The target was a bacterial metallo-endopeptidase of the ImmA/IrrE family: MKHPELTDVFVAAFDRLEPYIEKKYGIPVRIRDVPNPFTGDLDGAEIHVDYDVDPETALFIIAHLFGHTVQWNLSSRARTLGLTPVTPPVAEEVLKELLQYEHEAAQYSITLFHEAGVWELDRWLTDFSACDLAYLSHFYRTGEKREFFSFWTAGTPLLTPLPIPLFFPEKWLSRWDGVVI

The starting design was a 71-residue minibinder: GISILEELIPIFEEILQILEQMRNIVRDELKQTDDEEKKEIYDEILKEIFEMRQKVYFILSILRILKEENQ

The predicted pose of the binder on its target:
């Protein structure tokens, strides 16, 4: 964990978000075996969280994969980006698209937090999402997987919440691909 | 007091380790079976173990905060 001192806050937020996602959006969050090296998965209708993750990781996964679930239900291009294996190095135009895809998911994640009444984690979600984006950017450019938290920068520009349009969750596709976070 | 915190923290740390061992056992059984009914049962058990781990993490976090505040 990056913030072990906030473990109780992460557990409490998870316990609030998990039932909110299912009740409000009709998207089950399931605790399942997600094949290594991945920590979560989605199919457009469900979110899966790996059994082994710590409370900080668990919270980020459900928030971030919710963002991608919104995207997959709204855009065939978003589904293509999420389902197509990436072979680094990625062409600059595709890289730009992939990074915007990830950033937009985080914008839905912070909206989800606010809707569920979680207002105290904006700084955390922003910095964690920025770390994830930097990790993925390095991977997409180089093919190298560096230690995730080596990309940590505190105090990054706050995420701008993105309104969540009406959608009805559909199962688009889930294979044992996992999600690169 | 402090003596109750010093007593409880190691106990909950041990509970967390036991829960992780239980998860590993059930996960190994899940990966070895082809019976879909058994897989669903093992997934439910793994979900319950995850939820217990979350509660133990929460309790440990509170106990450690209280210990730090009393030192």
């Amino acid at each position: 964990m990056k913030h072990p001192e906030l473990t109780d806050v992460f557990v409490a937020a998870f316990d609030r978000l998990e039932p909110y996602i299912e009740k409000k959006y009709g998207i089950p969050v399931r605790i399942r075996d997600v094949p290594n090296p991945f920590t979560g998965d989605l199919d457009g209708a469900e979110i899966h969280v790996d059994y082994d993750v710590d409370p900080e990781t668990a919270l980020f996964i459900i928030a971030h994969l919710f963002g991608h679930t919104v995207q997959w239900n709204l855009s065939s291009r978003a589904r293509t980006l999420g389902l197509t294996p990436v072979t680094p190095p990625v062409a600059e135009e595709v890289l730009k698209e992939l990074l915007q895809y990830e950033h937009e998911a985080a914008q839905y994640s912070i909206t989800l937090f606010h809707e569920a009444g979680v207002w105290e984690l904006d700084r955390w979600l922003t910095d964690f999402s920025a770390c994830d984006l930097a990790y993925l950017s390095h991977f997409y450019r180089t093919g190298e997987k560096r230690e995730f938290f080596s990309f940590w920068t505190a105090g990054t520009p706050l995420l701008t919440p993105l309104p969540i349009p009406l959608f009805f969750p559909e199962k688009w596709l889930s294979r044992w691909d996992g999600v690169v976070i | 007091g402090i003596s109750i915190l010093e007593e409880l923290i190691p106990i909950f740390e041990e509970i967390l380790q036991i829960l992780e061992q239980m998860r590993n056992i059930v996960r190994d059984e899940l990966k070895q079976t082809d019976d879909e009914e058994k897989k669903e049962i093992y997934d439910e058990i793994l979900k319950e173990i995850f939820e217990m781990r979350q509660k133990v993490y929460f309790i440990l976090s509170i106990l450690r905060i209280l210990k730090e505040e009393n030192q």

The binder's second helix lay against target helix residues T7, D8, V11 and F14 and strand residue I31, while both its helices reached a target loop carrying Y51 and D52. Every structure and outcome here was computed, and none was measured.

## Step 1

We begin with R27N/L30Y, in the first helix, where R27 formed a salt bridge with target D52 and L30 grazed target D33 and Y51. Predicted binding was much weaker. Y30 hydrogen-bonded to target R32, but N27 only brushed D33, and the lost bridge may have contributed.

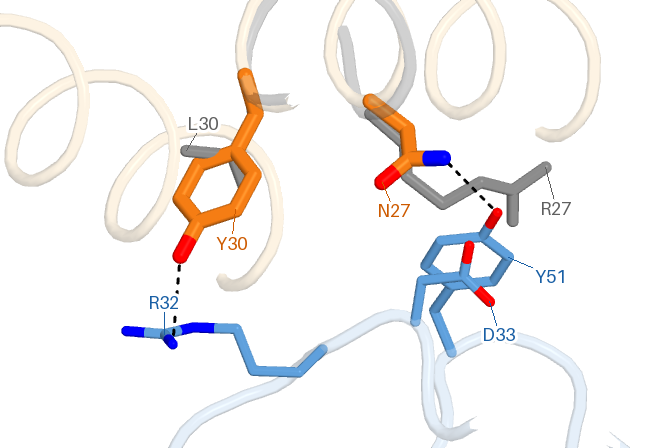
R27N/L30Y near target R32, D33 and Y51, with the old binder overlaid on the new pose, old side chains gray, new ones orange and target residues blue. Each close-up shows one of several predicted models, with close polar atoms joined by dashes; the text follows the consensus of the predictions, so the two can differ.

## Step 2

R23M/Q54R replaced another bridge to target D52 and a second-helix glutamine touching target V11. This weakened predicted binding. M23 kept the loop packing, and R54 reached target F14 and D15. Burying arginine beside nonpolar residues may have been costly.

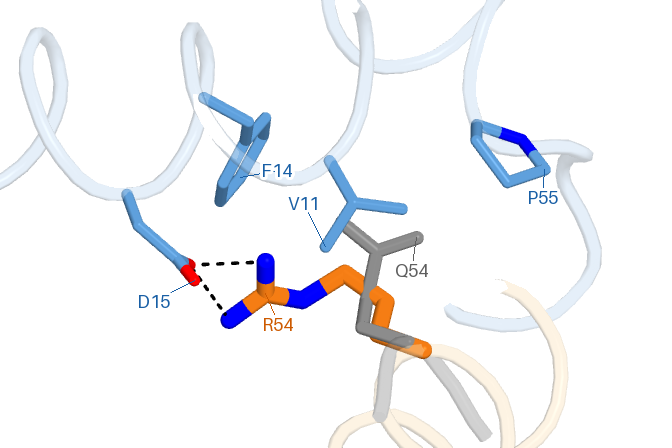
Q54R beside target V11, F14, D15 and P55.

## Step 3

In K47W/F50I/I62Q, all in the second helix, K47 had touched target I31, F50 had nestled among target F14, I31 and Y51, and I62 had met target D8. Predicted binding fell sharply, with no reliable pose. Isoleucine may have filled that hydrophobic patch poorly.

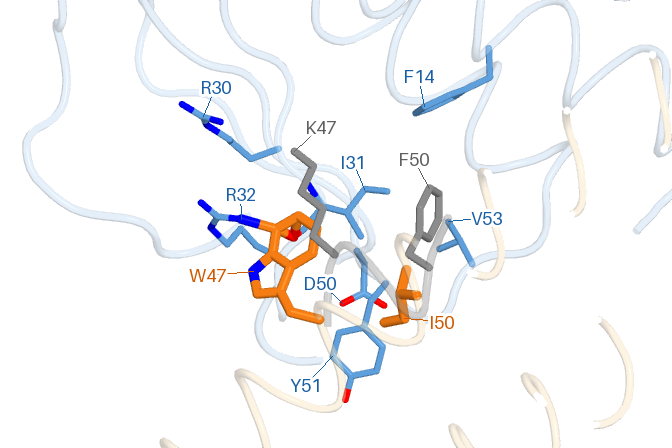
K47W/F50I near target F14, I31 and Y51.

## Step 4

I4T/R23L altered a residue away from the interface and the arginine lying on target Y51 and D52. Predicted binding hardly moved. L23 still touched Y51, and binder R53 picked up a bridge to D52, perhaps compensating.

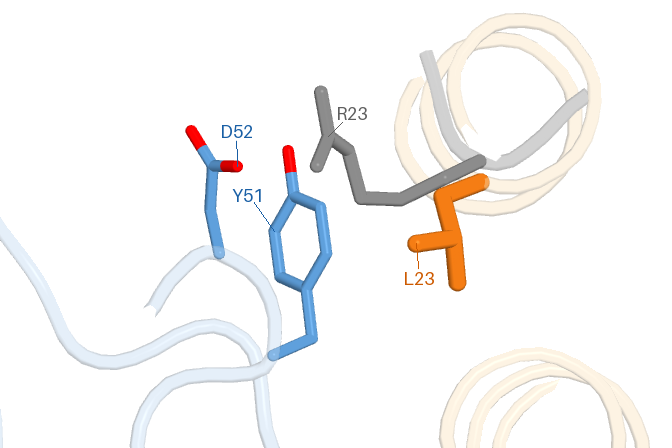
R23L beside target Y51 and D52.

## Step 5

Next came K31D/F50K/F58N. K31 had skimmed target D33, F50 occupied the hydrophobic patch, and F58 covered target D8 and V11. The variant was predicted to bind far more weakly and had no dependable pose. Trading both aromatic rings for polar groups probably removed important packing.

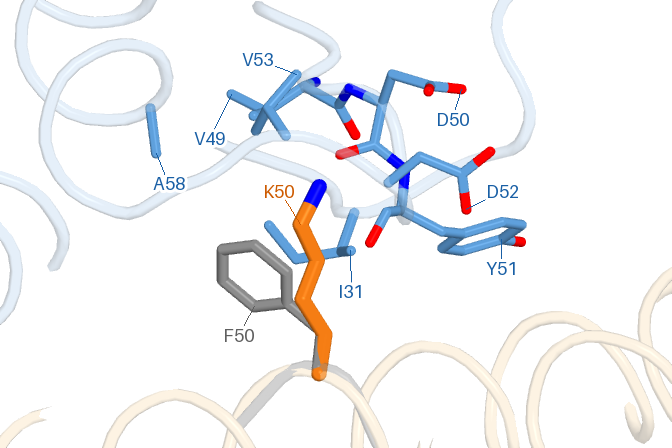
F50K near target I31, Y51 and V53, with the variant overlaid on the earlier pose.

## Step 6

R23L/L30Y again replaced the arginine bridging target D52 and the leucine grazing target D33 and Y51. Predicted binding was stronger, and this became the working design. L23 rested on Y51 and D52, Y30 leaned on D33, and binder R53 bridged D52. Since R23L had been neutral alongside I4T, the tyrosine's broader surface may have helped.

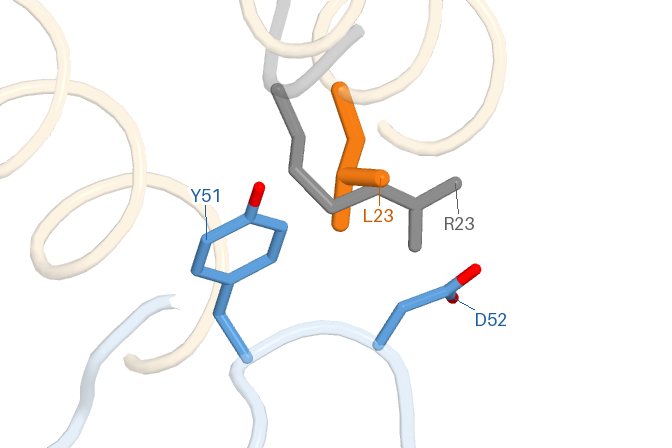
R23L against target Y51 and D52.

## Step 7

With N24S/F58V, we changed an asparagine lacking steady contacts and the ring over target D8 and V11. Much weaker predicted binding followed. V58 touched target T7, D8 and V11, but the pose shifted, possibly unsettling the loop contacts: binder L46 left target Y51, and binder E20 approached the like-charged target D52.

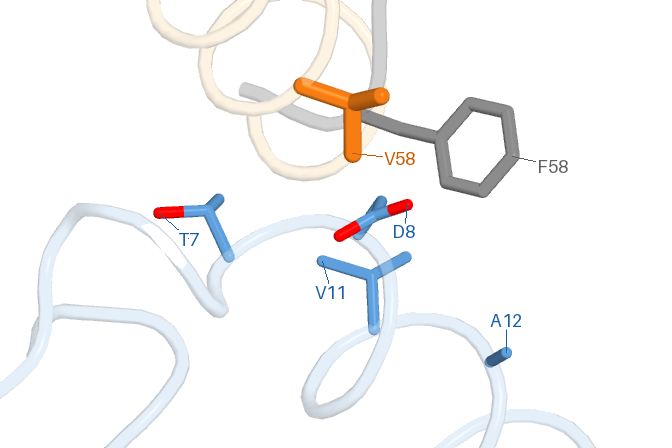
F58V beside target T7, D8, V11 and A12.

## Step 8

N24S/F58V/R64N repeated that pair and replaced an arginine with no steady target partner. Predicted binding was again far weaker than the working design's. N64 made no lasting contact and the pose shifted again, suggesting that the shared pair was responsible.

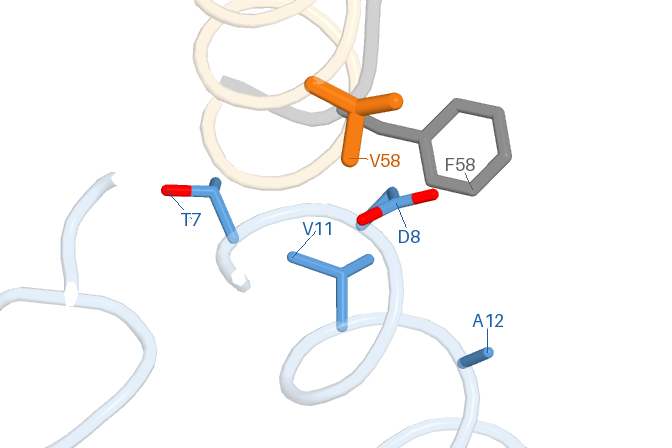
F58V next to target T7, D8 and V11.

## Step 9

In L5V/D35S/R53S, only R53 had a steady partner, target D52. Predicted binding dropped steeply, and no convincing pose emerged. Serine could not keep that salt bridge, but the other changes might have disturbed the binder's fold, leaving the cause open.

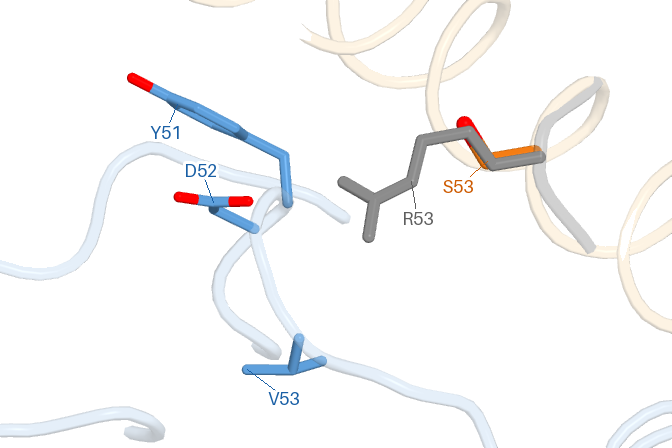
R53S near target Y51, D52 and V53.

## Step 10

K47P/F58Y changed the lysine on target I31 and the ring on target D8 and V11. Predicted binding stayed about level, so neither change was kept. Both new residues retained those contacts. Tyrosine plausibly packed like phenylalanine, though proline usually strains a helix.

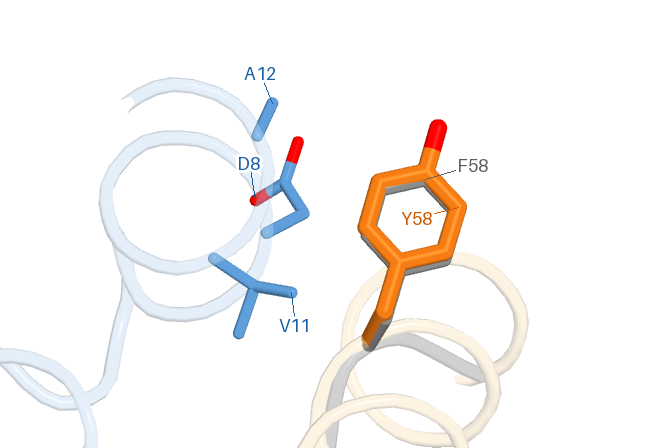
F58Y beside target D8, V11 and A12.

## Step 11

F50L/F58Y/S61Y altered both interface phenylalanines and a serine that touched target T7 and hydrogen-bonded to target D8. The prediction was for much weaker binding, without a trustworthy pose. Because Y58 had been tolerated, suspicion fell on the loss of F50 or on crowding by Y61.

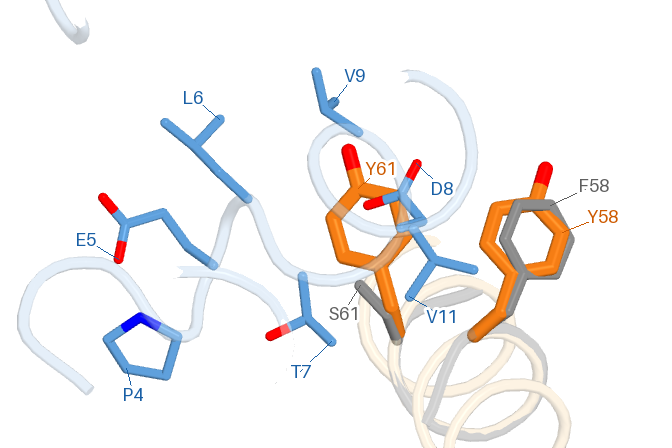
F58Y/S61Y near target T7, D8 and V11, with the variant overlaid on the earlier pose.

## Step 12

Then came R27N/E51K/F58V. R27 had contacted target Y51 and D52, binder E51 had no steady partner, and F58 covered target D8 and V11. Predicted binding strengthened, and all three were carried forward. In a shifted pose, N27 and binder N24 met target Y51, V58 added target T7, and K51 just reached target D15.

Swapping an acid for a base may have suited this acidic surface. Yet R27N and F58V had each appeared in much weaker variants, so their effects seemed to depend on context.

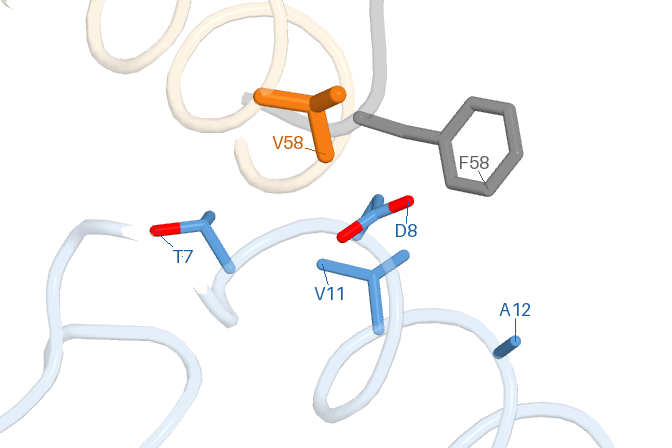
F58V against target T7, D8, V11 and A12.

## Step 13

D43Q/R53Y/V58R replaced an aspartate bridging target R30 and R32, the arginine bridging target D52, and the valine on target T7, D8 and V11. Predicted binding weakened greatly. Q43 and Y53 kept some packing but no salt bridges, while R58 paired with D8 and left V11. One new charge pair apparently could not offset those losses.

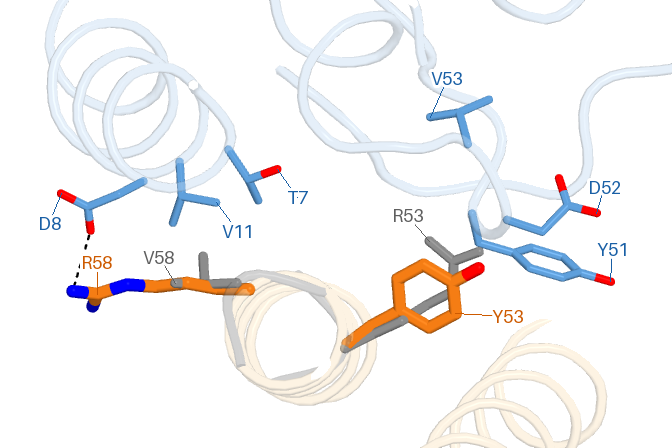
R53Y/V58R near target T7, D8, V11, Y51 and D52.

## Step 14

In E20Y/L23Y/N24Y, E20 had sat near target D52, while L23 and N24 touched target Y51. There was little difference in predicted binding, and the working design stayed. Y20 and Y23 lay on Y51, and Y23 and Y24 hydrogen-bonded to target D33. The contacts do not explain the lack of gain.

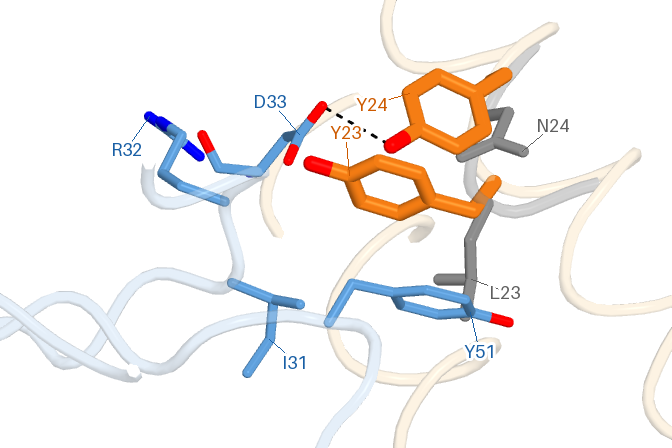
L23Y/N24Y near target I31, R32, D33 and Y51.

## Step 15

F50Y/R53D changed the ring among target F14, I31 and Y51 and the arginine paired with target D52. Predicted binding was far weaker. The binder moved elsewhere, with Y50 on target T84 and D53 unpartnered. A buried hydroxyl, or an acid facing D52, could have disfavored the original site.

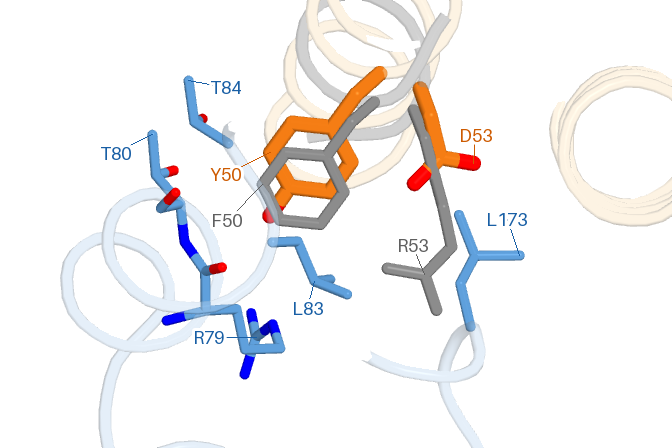
F50Y/R53D near target R79, T80, L83 and T84, with the old binder overlaid on the new pose.

## Step 16

For S3E/E20K/N24S, S3 had no steady contact, E20 lay near target D52, and N24 hydrogen-bonded to target Y51. Predicted binding grew stronger, giving a new working design. E3 stayed off the interface and S24 only brushed Y51, but K20 packed on Y51 and bridged D52. Turning repulsion into attraction was the likeliest reason, though it was not tested alone.

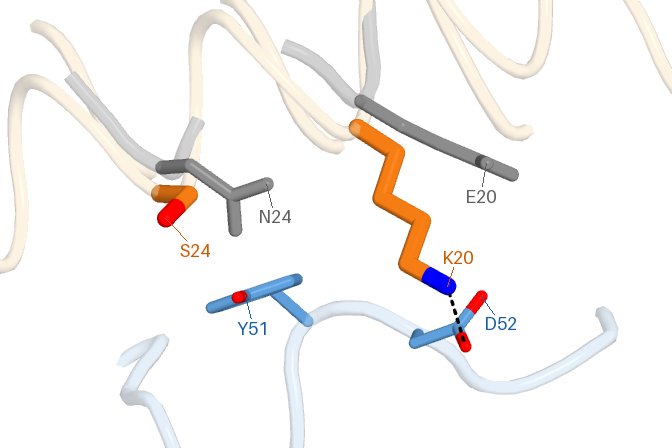
E20K/N24S beside target Y51 and D52.

## Step 17

S24K/R53S/S61A replaced a serine grazing target Y51, the arginine bridging target D52, and a serine skimming target P4 and T7. Predicted binding was essentially unchanged, and the changes were dropped. K24 touched Y51, A61 touched T7, and S53 had no steady partner. With binder K20 also serving D52, R53 may have been dispensable.

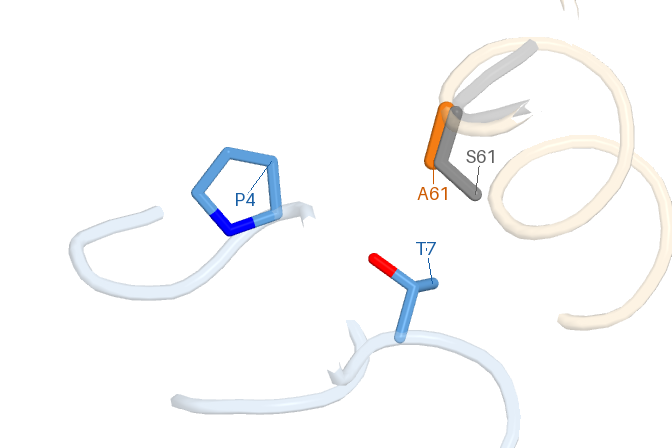
S61A near target P4 and T7.

## What the predictions favor

The best design came from step 16 and carried S3E/E20K/R23L/N24S/R27N/L30Y/E51K/F58V: GIEILEELIPIFEEILQILKQMLSIVNDEYKQTDDEEKKEIYDEILKEIFKMRQKVYVILSILRILKEENQ

Its modelled interface was confident, and its predicted binding was much stronger than at the start.

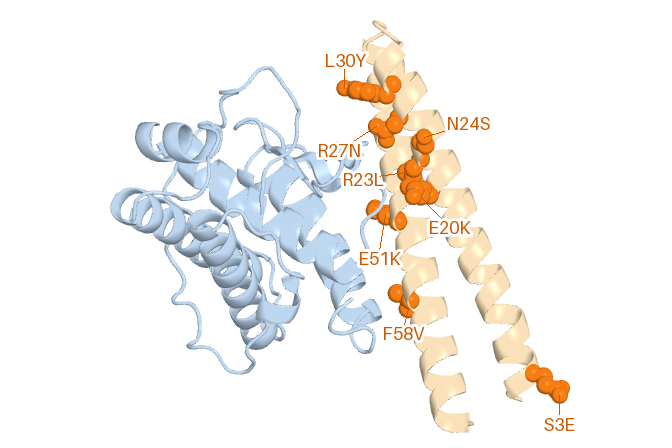
The final complex, with the target pale blue, the binder pale orange and changed side chains as orange spheres.

The predictions favored phenylalanine at binder position 50, against target F14, I31, Y51 and V53. Every variant replacing it was predicted to bind much more weakly, although each carried other changes. Around it, binder L23 and N27 covered target Y51, Y30 met target R32, and Y57 met target P55. Position 58, over target T7, D8 and V11, accepted an aromatic ring or, in the right combination, valine.

They also favored complementary charges around this core: binder K20 and R53 toward target D52, K31 toward target D33, K47 toward target E18 and E22, and D43 toward target R30 and R32. The choices to avoid, judging from combined changes, were acids facing target D52, strongly polar side chains at binder positions 50 and 58, and bulk at 61.